Client: The target is ribose-5-phosphate isomerase from Clostridium kluyveri.
Target sequence: MKRYFTDKEKVYCKIIDILCEYKGLHKQDLLQILKDRSCKHLYFLLIKKYKCCDLELIQKDFPLLNKNNIKNNIKKAEEKLLLNKHIREMYFEAEEILNKAK
Starting nanobody, numbered sequentially along its chain: QVQLVESGGGLVQAGGSLRLSCAASERLDNLNVMGWFRQAPGKEREFVAAISGSDGSTDYADSVKGRFTISRDNNKNTISLQMNSLKPEDTAVYYCAAIEELSSFGPGGPLFHWGQGTQVTVSS

Folding the sequences together gives this model.
């Protein structure tokens, strides 16, 4: 029987909740996360920061992503983190939320 | 493993200039982006400037635009921050930061690598 909430899975779910709240998305509309460029960058930054880069976990929500897609999106998001004010502000705001929730 | 060491901080009067440098323990072409943050006493660390490793694109905080210039020297393995027209509000510890490429999967290194910081004090 599969455990539903490890510590990693709990943090991942909070990351998804933050992204859905930012864009007013319901969880059944998770694919919209990858369609909005800022939300997409933030998703990849947060899964890296909180060590949620687990292929099984990611593919549960986004089954078409592979290891190379994930790596390339993280690399692009990292560049934007310092070079794009909006993404930088979203990231540090999300980091504050996630650190307090511990 | 990436170590960043800042230098060039000090005491300067308002209107003066300083140049900060940051030396990296690894080649700069292994770093995706580098930049500077600062933290004044009792305040949160804030973004100052960044420069891309790929195309040299830059970004600056609004409060320093036109006064500060970030640059890279790949031969010296350093980035620099030229700070002109300094104000008392610029007083802070300045931190060099770098973002390294994520390894494929599993636990990677931290998102940010930080230096120890260098104090800049701007007197009235």
């Amino acid at each position: 029987m599969k455990r539903y909430f490890t510590d990693k899975e709990k943090v991942y779910c909070k990351i998804i909740d933050i992204l859905c709240e930012y864009k007013g998305l319901h969880k059944q509309d998770l694919l919209q996360i990858l369609k909005d460029r800022s939300c997409k960058h933030l998703y990849f930054l947060l899964i890296k920061k909180y060590k949620c880069c687990d292929l099984e976990l990611i593919q549960k929500d986004f089954p078409l992503l592979n290891k190379n897609n994930i790596k390339n999106n993280i690399k692009k998001a990292e560049e934007k983190l310092l070079l794009n004010k909006h993404i930088r502000e979203m990231y540090f705001e999300a980091e504050e939320i996630l650190n307090k929730a511990k | 493993q990436v170590q960043l060491v800042e230098s060039g901080g000090g005491l300067v009067q308002a209107g003066g200039s300083l140049r900060l440098s940051c030396a990296a323990s690894e080649r700069l072409d292994n770093l995706n982006v580098m930049g500077w943050f600062r933290q004044a006493p009792g305040k949160e660390r804030e973004f100052v400037a960044a420069i891309s490793g790929s195309d040299g694109s830059t970004d600056y905080a609004d409060s320093v635009k036109g006064r500060f210039t970030i640059s890279r020297d790949n031969n010296k393995n350093t980035i620099s921050l030229q700070m002109n027209s300094l104000k008392p509000e610029d007083t802070a510890v300045y931190y060099c930061a770098a973002i390294e490429e994520l390894s494929s999967f599993g636990p990677g290194g931290p998102l940010f690598h930080w230096g120890q910081g260098t104090q800049v004090t701007v007197s009235s």
Everything here is in silico: structures and binding outcomes alike are a model's predictions, not measurements.

Client: The first edit is V33Y, in CDR1 of the binder. What does V33 do before the change, and how does the edit fare?

Consultant: V33 is a compact, greasy side chain lying against L82 and L83, two leucines on a helical part of the target. V33Y is predicted to bind far more weakly, so the starting design remains the baseline. The model finds no reliable placement for Y33. A likely reason is size: an aromatic ring with a hydroxyl has to fit where a small valine sat.

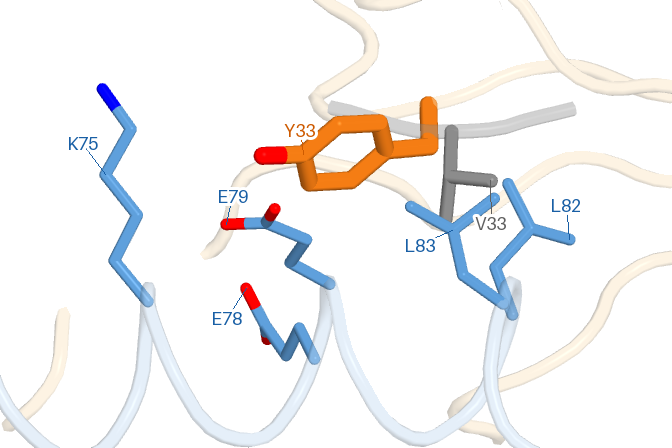
Close-up of V33Y, with the old side chain in gray, the new one in orange and target residues K75, E78, E79, L82 and L83 in blue. The close-ups each come from a single predicted structure, whose polar contacts are dashed; a bond that most other predictions lack is treated as absent in the text.

Client: Next is L111P, in CDR3. What does L111 touch?

Consultant: L111 reaches K49, E78, L81 and Y91 of the target, a mix of greasy surface and the carbon chains of charged residues. The edit comes out far behind in the prediction, and the baseline stands. P111 has no dependable modelled position, so there are no new contacts to compare. Proline is smaller and more rigid than leucine, which probably costs both reach and adaptability.

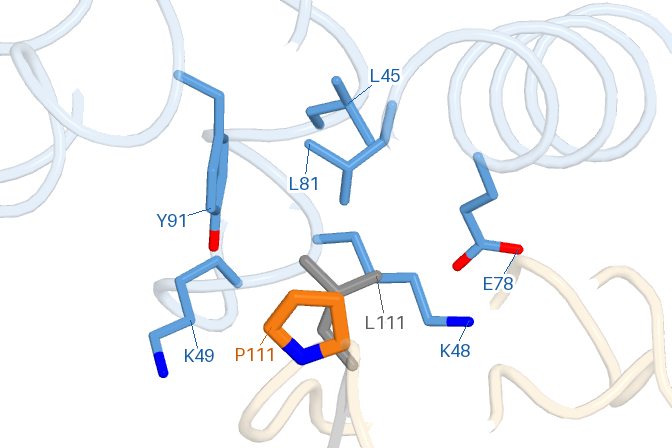
Close-up of L111P, with target residues L45, K48, K49, E78, L81 and Y91.

Client: Then N32Y, back in CDR1. N32 hydrogen-bonds to the backbone of the target's K75 and packs against E79. What happens with tyrosine there?

Consultant: N32Y ranks lower than the baseline, plainly though not drastically, and is not kept. Y32 still hydrogen-bonds to K75 and touches both K75 and E79. Elsewhere, the binder's S52 loses its hydrogen bond to E79, and F105 loses its contact with L55. The larger side chain may be disturbing its surroundings, since its own contacts look adequate.

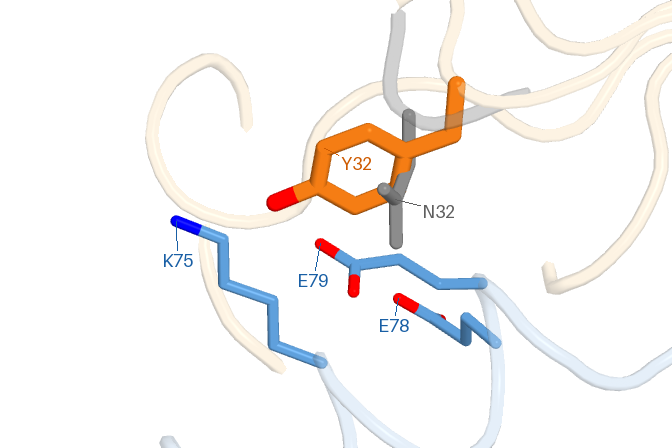
Close-up of N32Y, with target residues K75, E78 and E79.

Client: The next round is T58I, in CDR2. Is T58 much involved?

Consultant: Only marginally: T58 grazes L83 of the target. T58I is predicted to diminish binding, again by a plain margin, and the baseline is unchanged. I58 grazes L83 just as threonine does, while F105 again loses L55. The local contacts don't explain the drop; all that can be said is that swapping a polar side chain for a greasy one gains no new contact here.

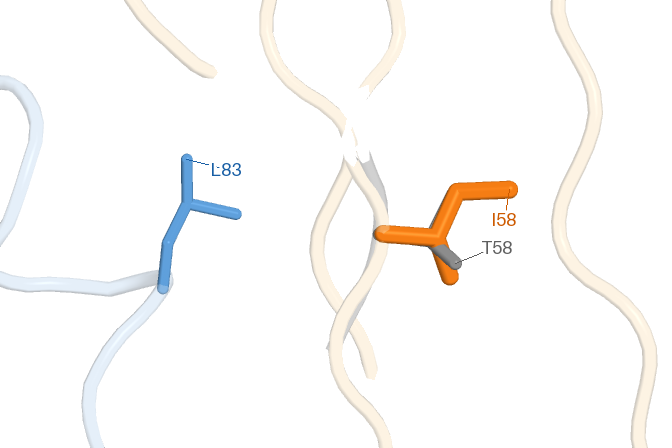
Close-up of T58I, with target residue L83.

Client: Now two edits together: S52Y in CDR2 and L102W in CDR3. S52 hydrogen-bonds to E79, and L102 sits against K48 and I74. How does the pair do?

Consultant: It ranks far lower, and neither edit is carried forward. The model settles on no clear position for Y52 or W102. Both replacements are much bulkier than the originals, so crowding is a fair guess, but the round can't say which edit does the harm.

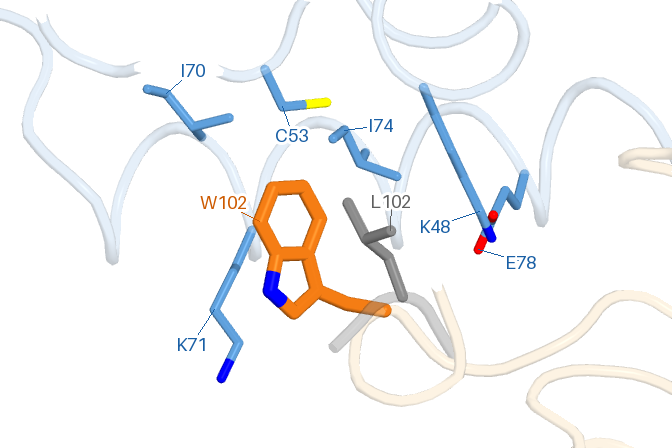
Close-up of L102W, with target residues K48, C53, I70, K71, I74 and E78.

Client: S104T comes next, in CDR3. What does S104 contribute?

Consultant: No lasting contact with the target. The edit is predicted to bind about as well as the baseline, which stays in place. T104 does gain contacts, with C53, K71 and I74. The extra methyl group probably accounts for them, yet they bring no predicted benefit.

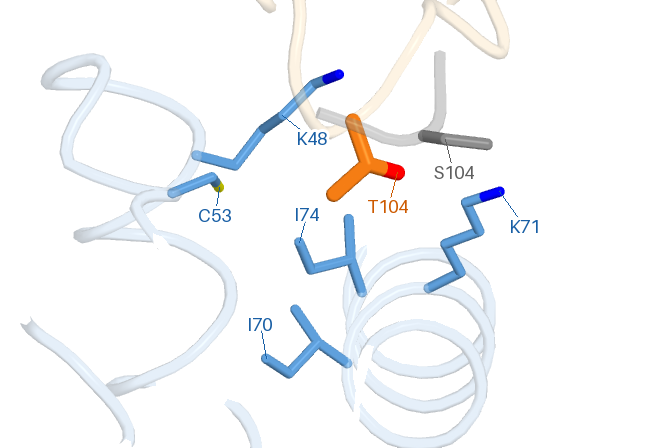
Close-up of S104T, with target residues K48, C53, I70, K71 and I74.

Client: And S104V, at the same position on the same baseline?

Consultant: It comes out level as well, and the baseline holds. V104 touches the same three residues as threonine did: C53, K71 and I74. Valine has a methyl where threonine has a hydroxyl, so polarity seems to matter little at this spot.

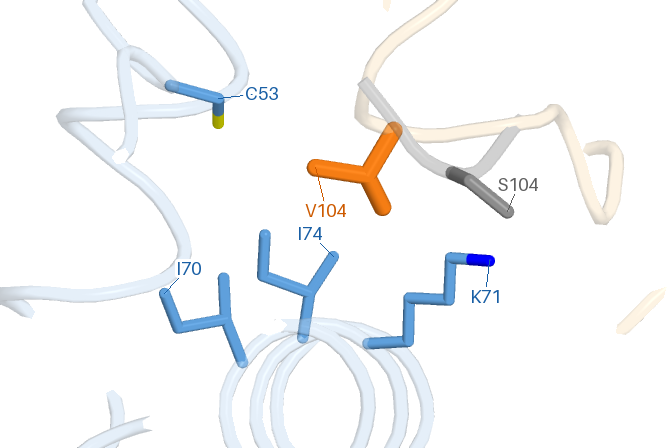
Close-up of S104V, with target residues C53, I70, K71 and I74.

Client: The next edit returns to L111, the leucine against K49, E78, L81 and Y91. This time it is L111D.

Consultant: L111D is predicted to bind far more weakly, so L111 stays. D111 has no trustworthy modelled placement. Aspartate is short and charged, poorly suited to replacing a greasy contact, and the nearby E78 carries the same negative charge. K49 could in principle offer a partner, but the prediction shows no sign that this compensates.

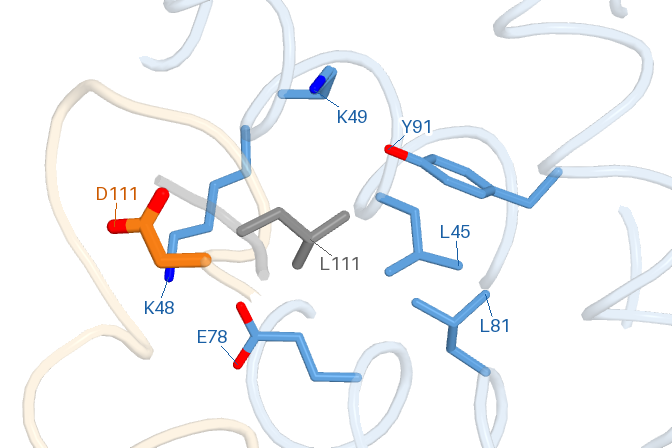
Close-up of L111D, with target residues L45, K48, K49, E78, L81 and Y91.

Client: Next, I99N in CDR3. What does I99 hold on to?

Consultant: I99 packs against E78, L81 and L82 on the target's helical surface. I99N comes out far behind, and the baseline keeps its isoleucine. N99 isn't placed with any confidence. The likely cost is polarity: an amide side chain is a poor substitute for a greasy one beside two leucines.

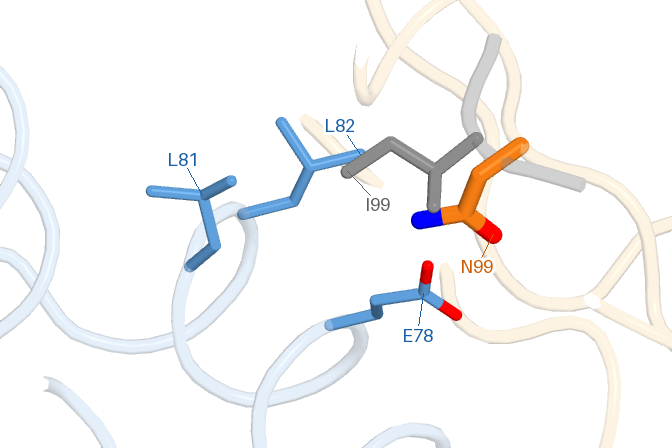
Close-up of I99N, with target residues E78, L81 and L82.

Client: Then L102M, also in CDR3. L102 sits against K48 and I74. What does methionine do?

Consultant: L102M comes out ahead in the prediction, and it is carried forward: the baseline now has M102. The new side chain keeps I74 and trades K48 for K71, while the binder's P107 picks up a contact with K51. Methionine is long, flexible and still greasy, which may let it settle better along this surface of lysine chains and isoleucine.

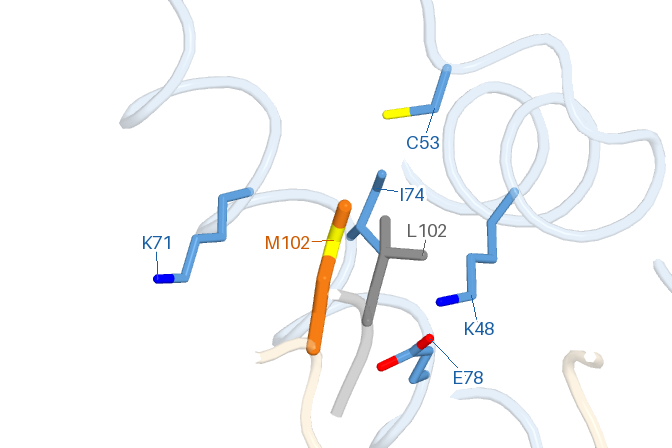
Close-up of L102M, with target residues K48, C53, K71, I74 and E78.

Client: On that baseline, the next edit is S52L. S52 still hydrogen-bonds to E79. How does leucine compare?

Consultant: S52L is predicted to diminish binding by a large margin, and it isn't kept. L52 packs against E79 but can't hydrogen-bond through its side chain. Around it, S54 loses its hydrogen bond to E79, E101 its packing on K75, and G108 a backbone hydrogen bond to K51, though L111 gains K48. A larger, nonpolar side chain seems a poor exchange for a small polar one here.

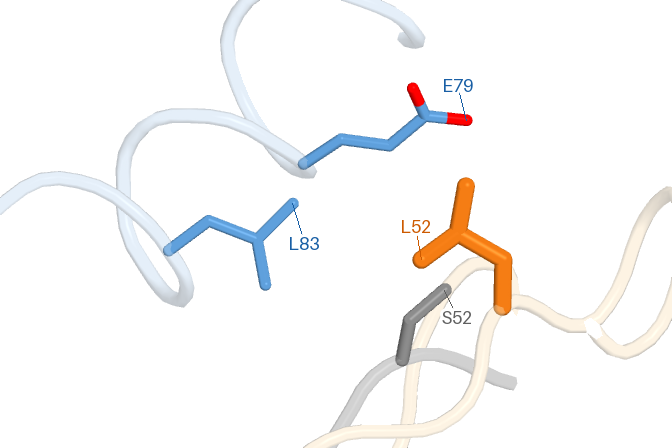
Close-up of S52L, with target residues E79 and L83.

Client: Another pair: S52T in CDR2 and S103W in CDR3. S52 has its hydrogen bond to E79, and S103 merely brushes K71.

Consultant: Together they rank far lower, and the M102 baseline stands. Neither T52 nor W103 gets a believable position. The jump from serine to tryptophan is the more drastic change in size, but the edits were never separated, so the blame can't be assigned.

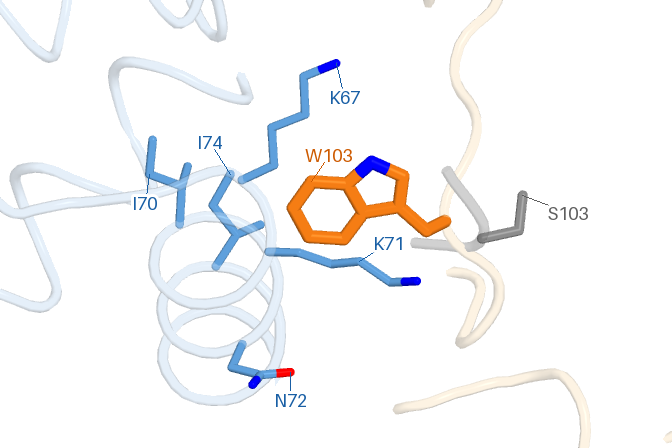
Close-up of S103W, laid onto the earlier design's pose, with target residues K67, I70, K71, N72 and I74.

Client: L111 comes up again, now as L111Y. Leucine there touches K49, E78, L81 and Y91. What about an aromatic?

Consultant: L111Y is predicted to bind far more weakly, and leucine remains. On paper Y111 is well connected: it hydrogen-bonds to the backbone of L45 and packs against L45, K48, K49, E78 and Y91. Meanwhile, M102 loses K71 and I74, and P107 loses K51. The added bulk may push neighboring parts of the binder out of place, so a longer list of contacts at one position is no guarantee of a better design.

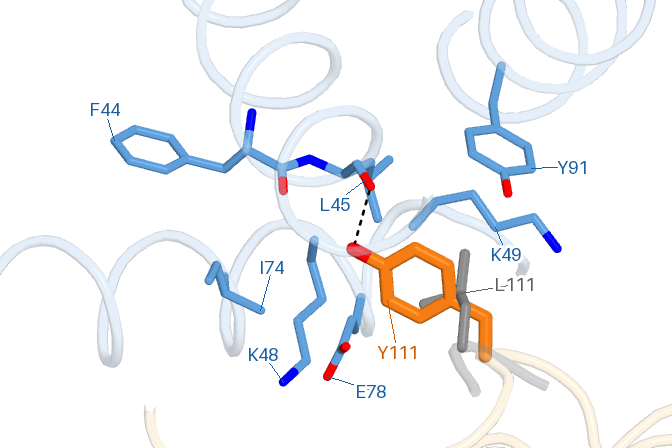
Close-up of L111Y, with target residues F44, L45, K48, K49, I74, E78 and Y91.

Client: The next round combines N32K and T58Y. In this baseline, N32 hydrogen-bonds to E78 and to the backbone of K75 and packs against E79, while T58 only grazes L83. Where does the pair land?

Consultant: Roughly level with the baseline, so neither edit is adopted. K32 keeps the hydrogen bond to K75's backbone and forms a salt bridge with E78, as opposite charges allow. Y58 grazes L83 as before. Against that, S54 loses its hydrogen bond to E79, and E101 loses both its packing and its salt bridge with K75. Gains and losses may offset each other, but the separate effects are unknown.

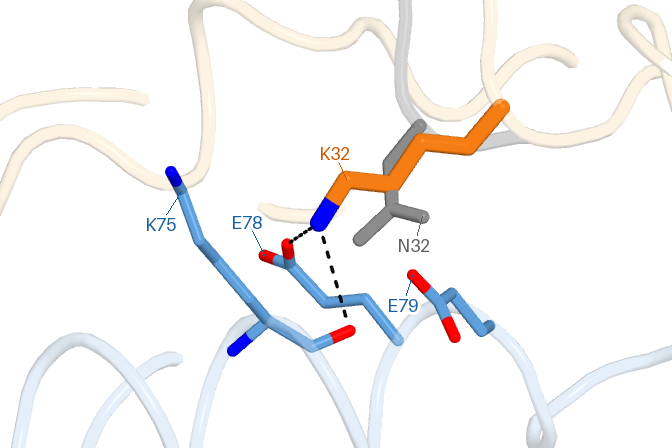
Close-up of N32K, with target residues K75, E78 and E79.

Client: M102P is next, at the methionine now touching K71 and I74.

Consultant: It makes no real difference to the predicted binding, and M102 stays in the baseline. P102 keeps K71 and swaps I74 for K75, while N32 loses its hydrogen bond to E78. Proline is compact but still nonpolar, which may be enough to hold the contact at this position.

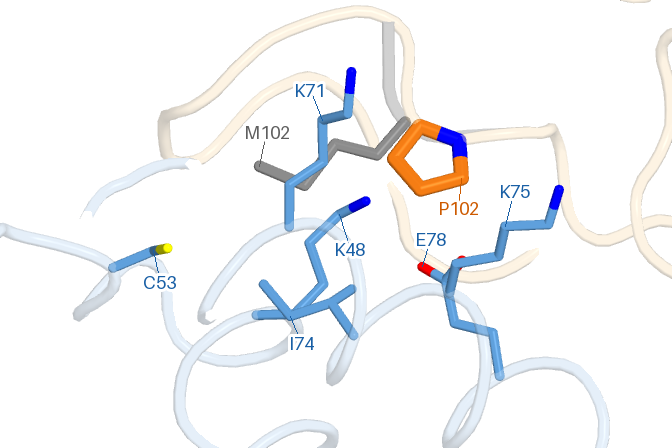
Close-up of M102P, with target residues K48, C53, K71, I74, K75 and E78.

Client: Now E100K with E101L, side by side in CDR3. E100 just brushes E78, while E101 packs against K75 and forms a salt bridge with it. What do the two edits do together?

Consultant: The pair is predicted to boost binding, and both edits join the baseline. L101 still packs against K75, without the salt bridge, and K100 brushes E78 as glutamate did. S52 gains packing on E79 and F105 gains K71, while I99 and L111 each lose L81. Removing two negative charges near acidic E78 and E79 may help, but the round doesn't show which edit matters, or whether both do.

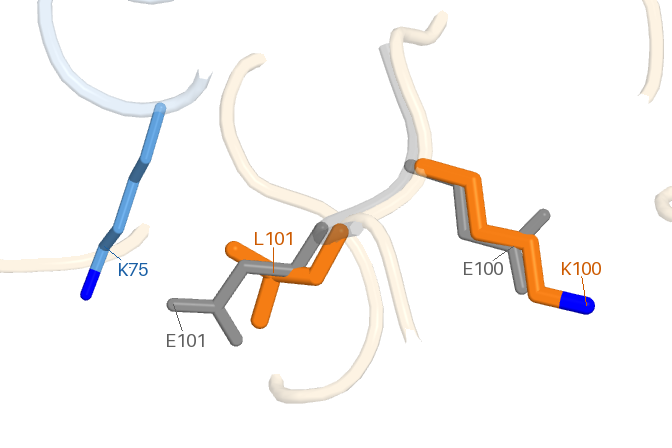
Close-up of E101L and E100K, with target residue K75.

Client: And I99V, on this updated baseline, where I99 packs against E78 and L82?

Consultant: I99V ranks higher and is carried forward. V99 keeps the same two contacts. Around it, V33 gains L83 and L101 gains E78 and E79, while N32 loses its hydrogen bonds to K75's backbone and E78, and S52 loses its bond to E79. Valine is slightly smaller but just as greasy, so a little extra room may let the neighbors pack better.

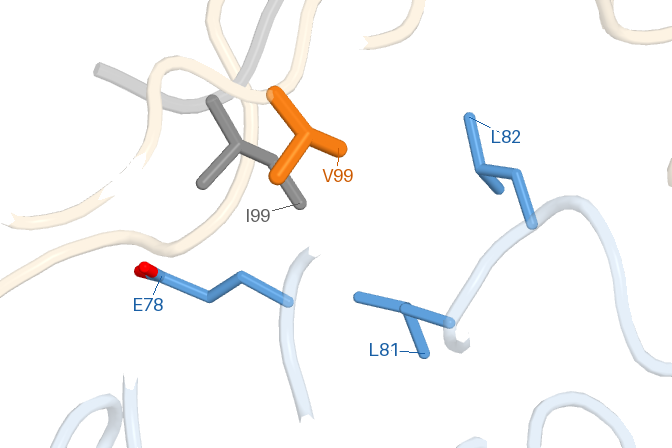
Close-up of I99V, with target residues E78, L81 and L82.

Client: Which design is the overall best, then?

Consultant: The last baseline, carrying L102M, E100K, E101L and I99V. It is predicted to bind far more tightly than the starting design.
Best design: QVQLVESGGGLVQAGGSLRLSCAASERLDNLNVMGWFRQAPGKEREFVAAISGSDGSTDYADSVKGRFTISRDNNKNTISLQMNSLKPEDTAVYYCAAVKLMSSFGPGGPLFHWGQGTQVTVSS

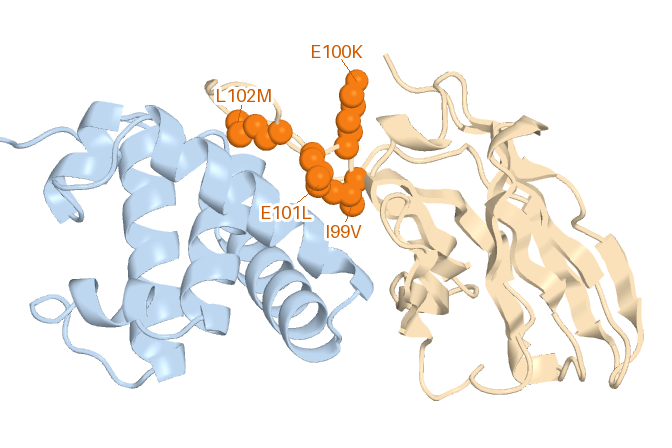
The whole final complex, with the target in pale blue, the binder in pale orange and the side chains that differ from the start as orange spheres.

Client: What does this target want from a binder, going by these predictions?

Consultant: Above all, they favor well-fitted greasy side chains against the helical surface around E78, L81 and L82. Position 99 wants a medium-sized aliphatic: valine ranks above isoleucine, and polar asparagine falls far behind. Position 111 wants leucine, since proline, aspartate and tyrosine all do much worse. Position 33 suits valine and not tyrosine.

At 102, the predictions favor flexible methionine over leucine, with proline about equal to methionine; tryptophan appears only in a poor pair. Leucine at 101 and lysine at 100 look promising as a pair, with their separate value unresolved.

Position 52 is best left as serine. Leucine there fares badly alone, and tyrosine and threonine fail only in combinations. Its hydrogen bond to E79 can't be the whole story, because the best design lacks it. Position 32 tolerates lysine when paired with T58Y, but tyrosine alone costs something; isoleucine at 58 does too. Position 104 accepts threonine or valine without gain.

Several contacts persist from start to finish but are never tested by an edit: F37, F47, A50, F105 and F112 supply greasy packing, while D59 pairs with the target's R88 and D62 with its K85. Keeping them is the cautious choice. E44 sits near the like-charged E96, another untested spot.

What to avoid is bulk in tight places, polar or charged groups where leucines need a greasy partner, and counting contacts as if each one were a gain.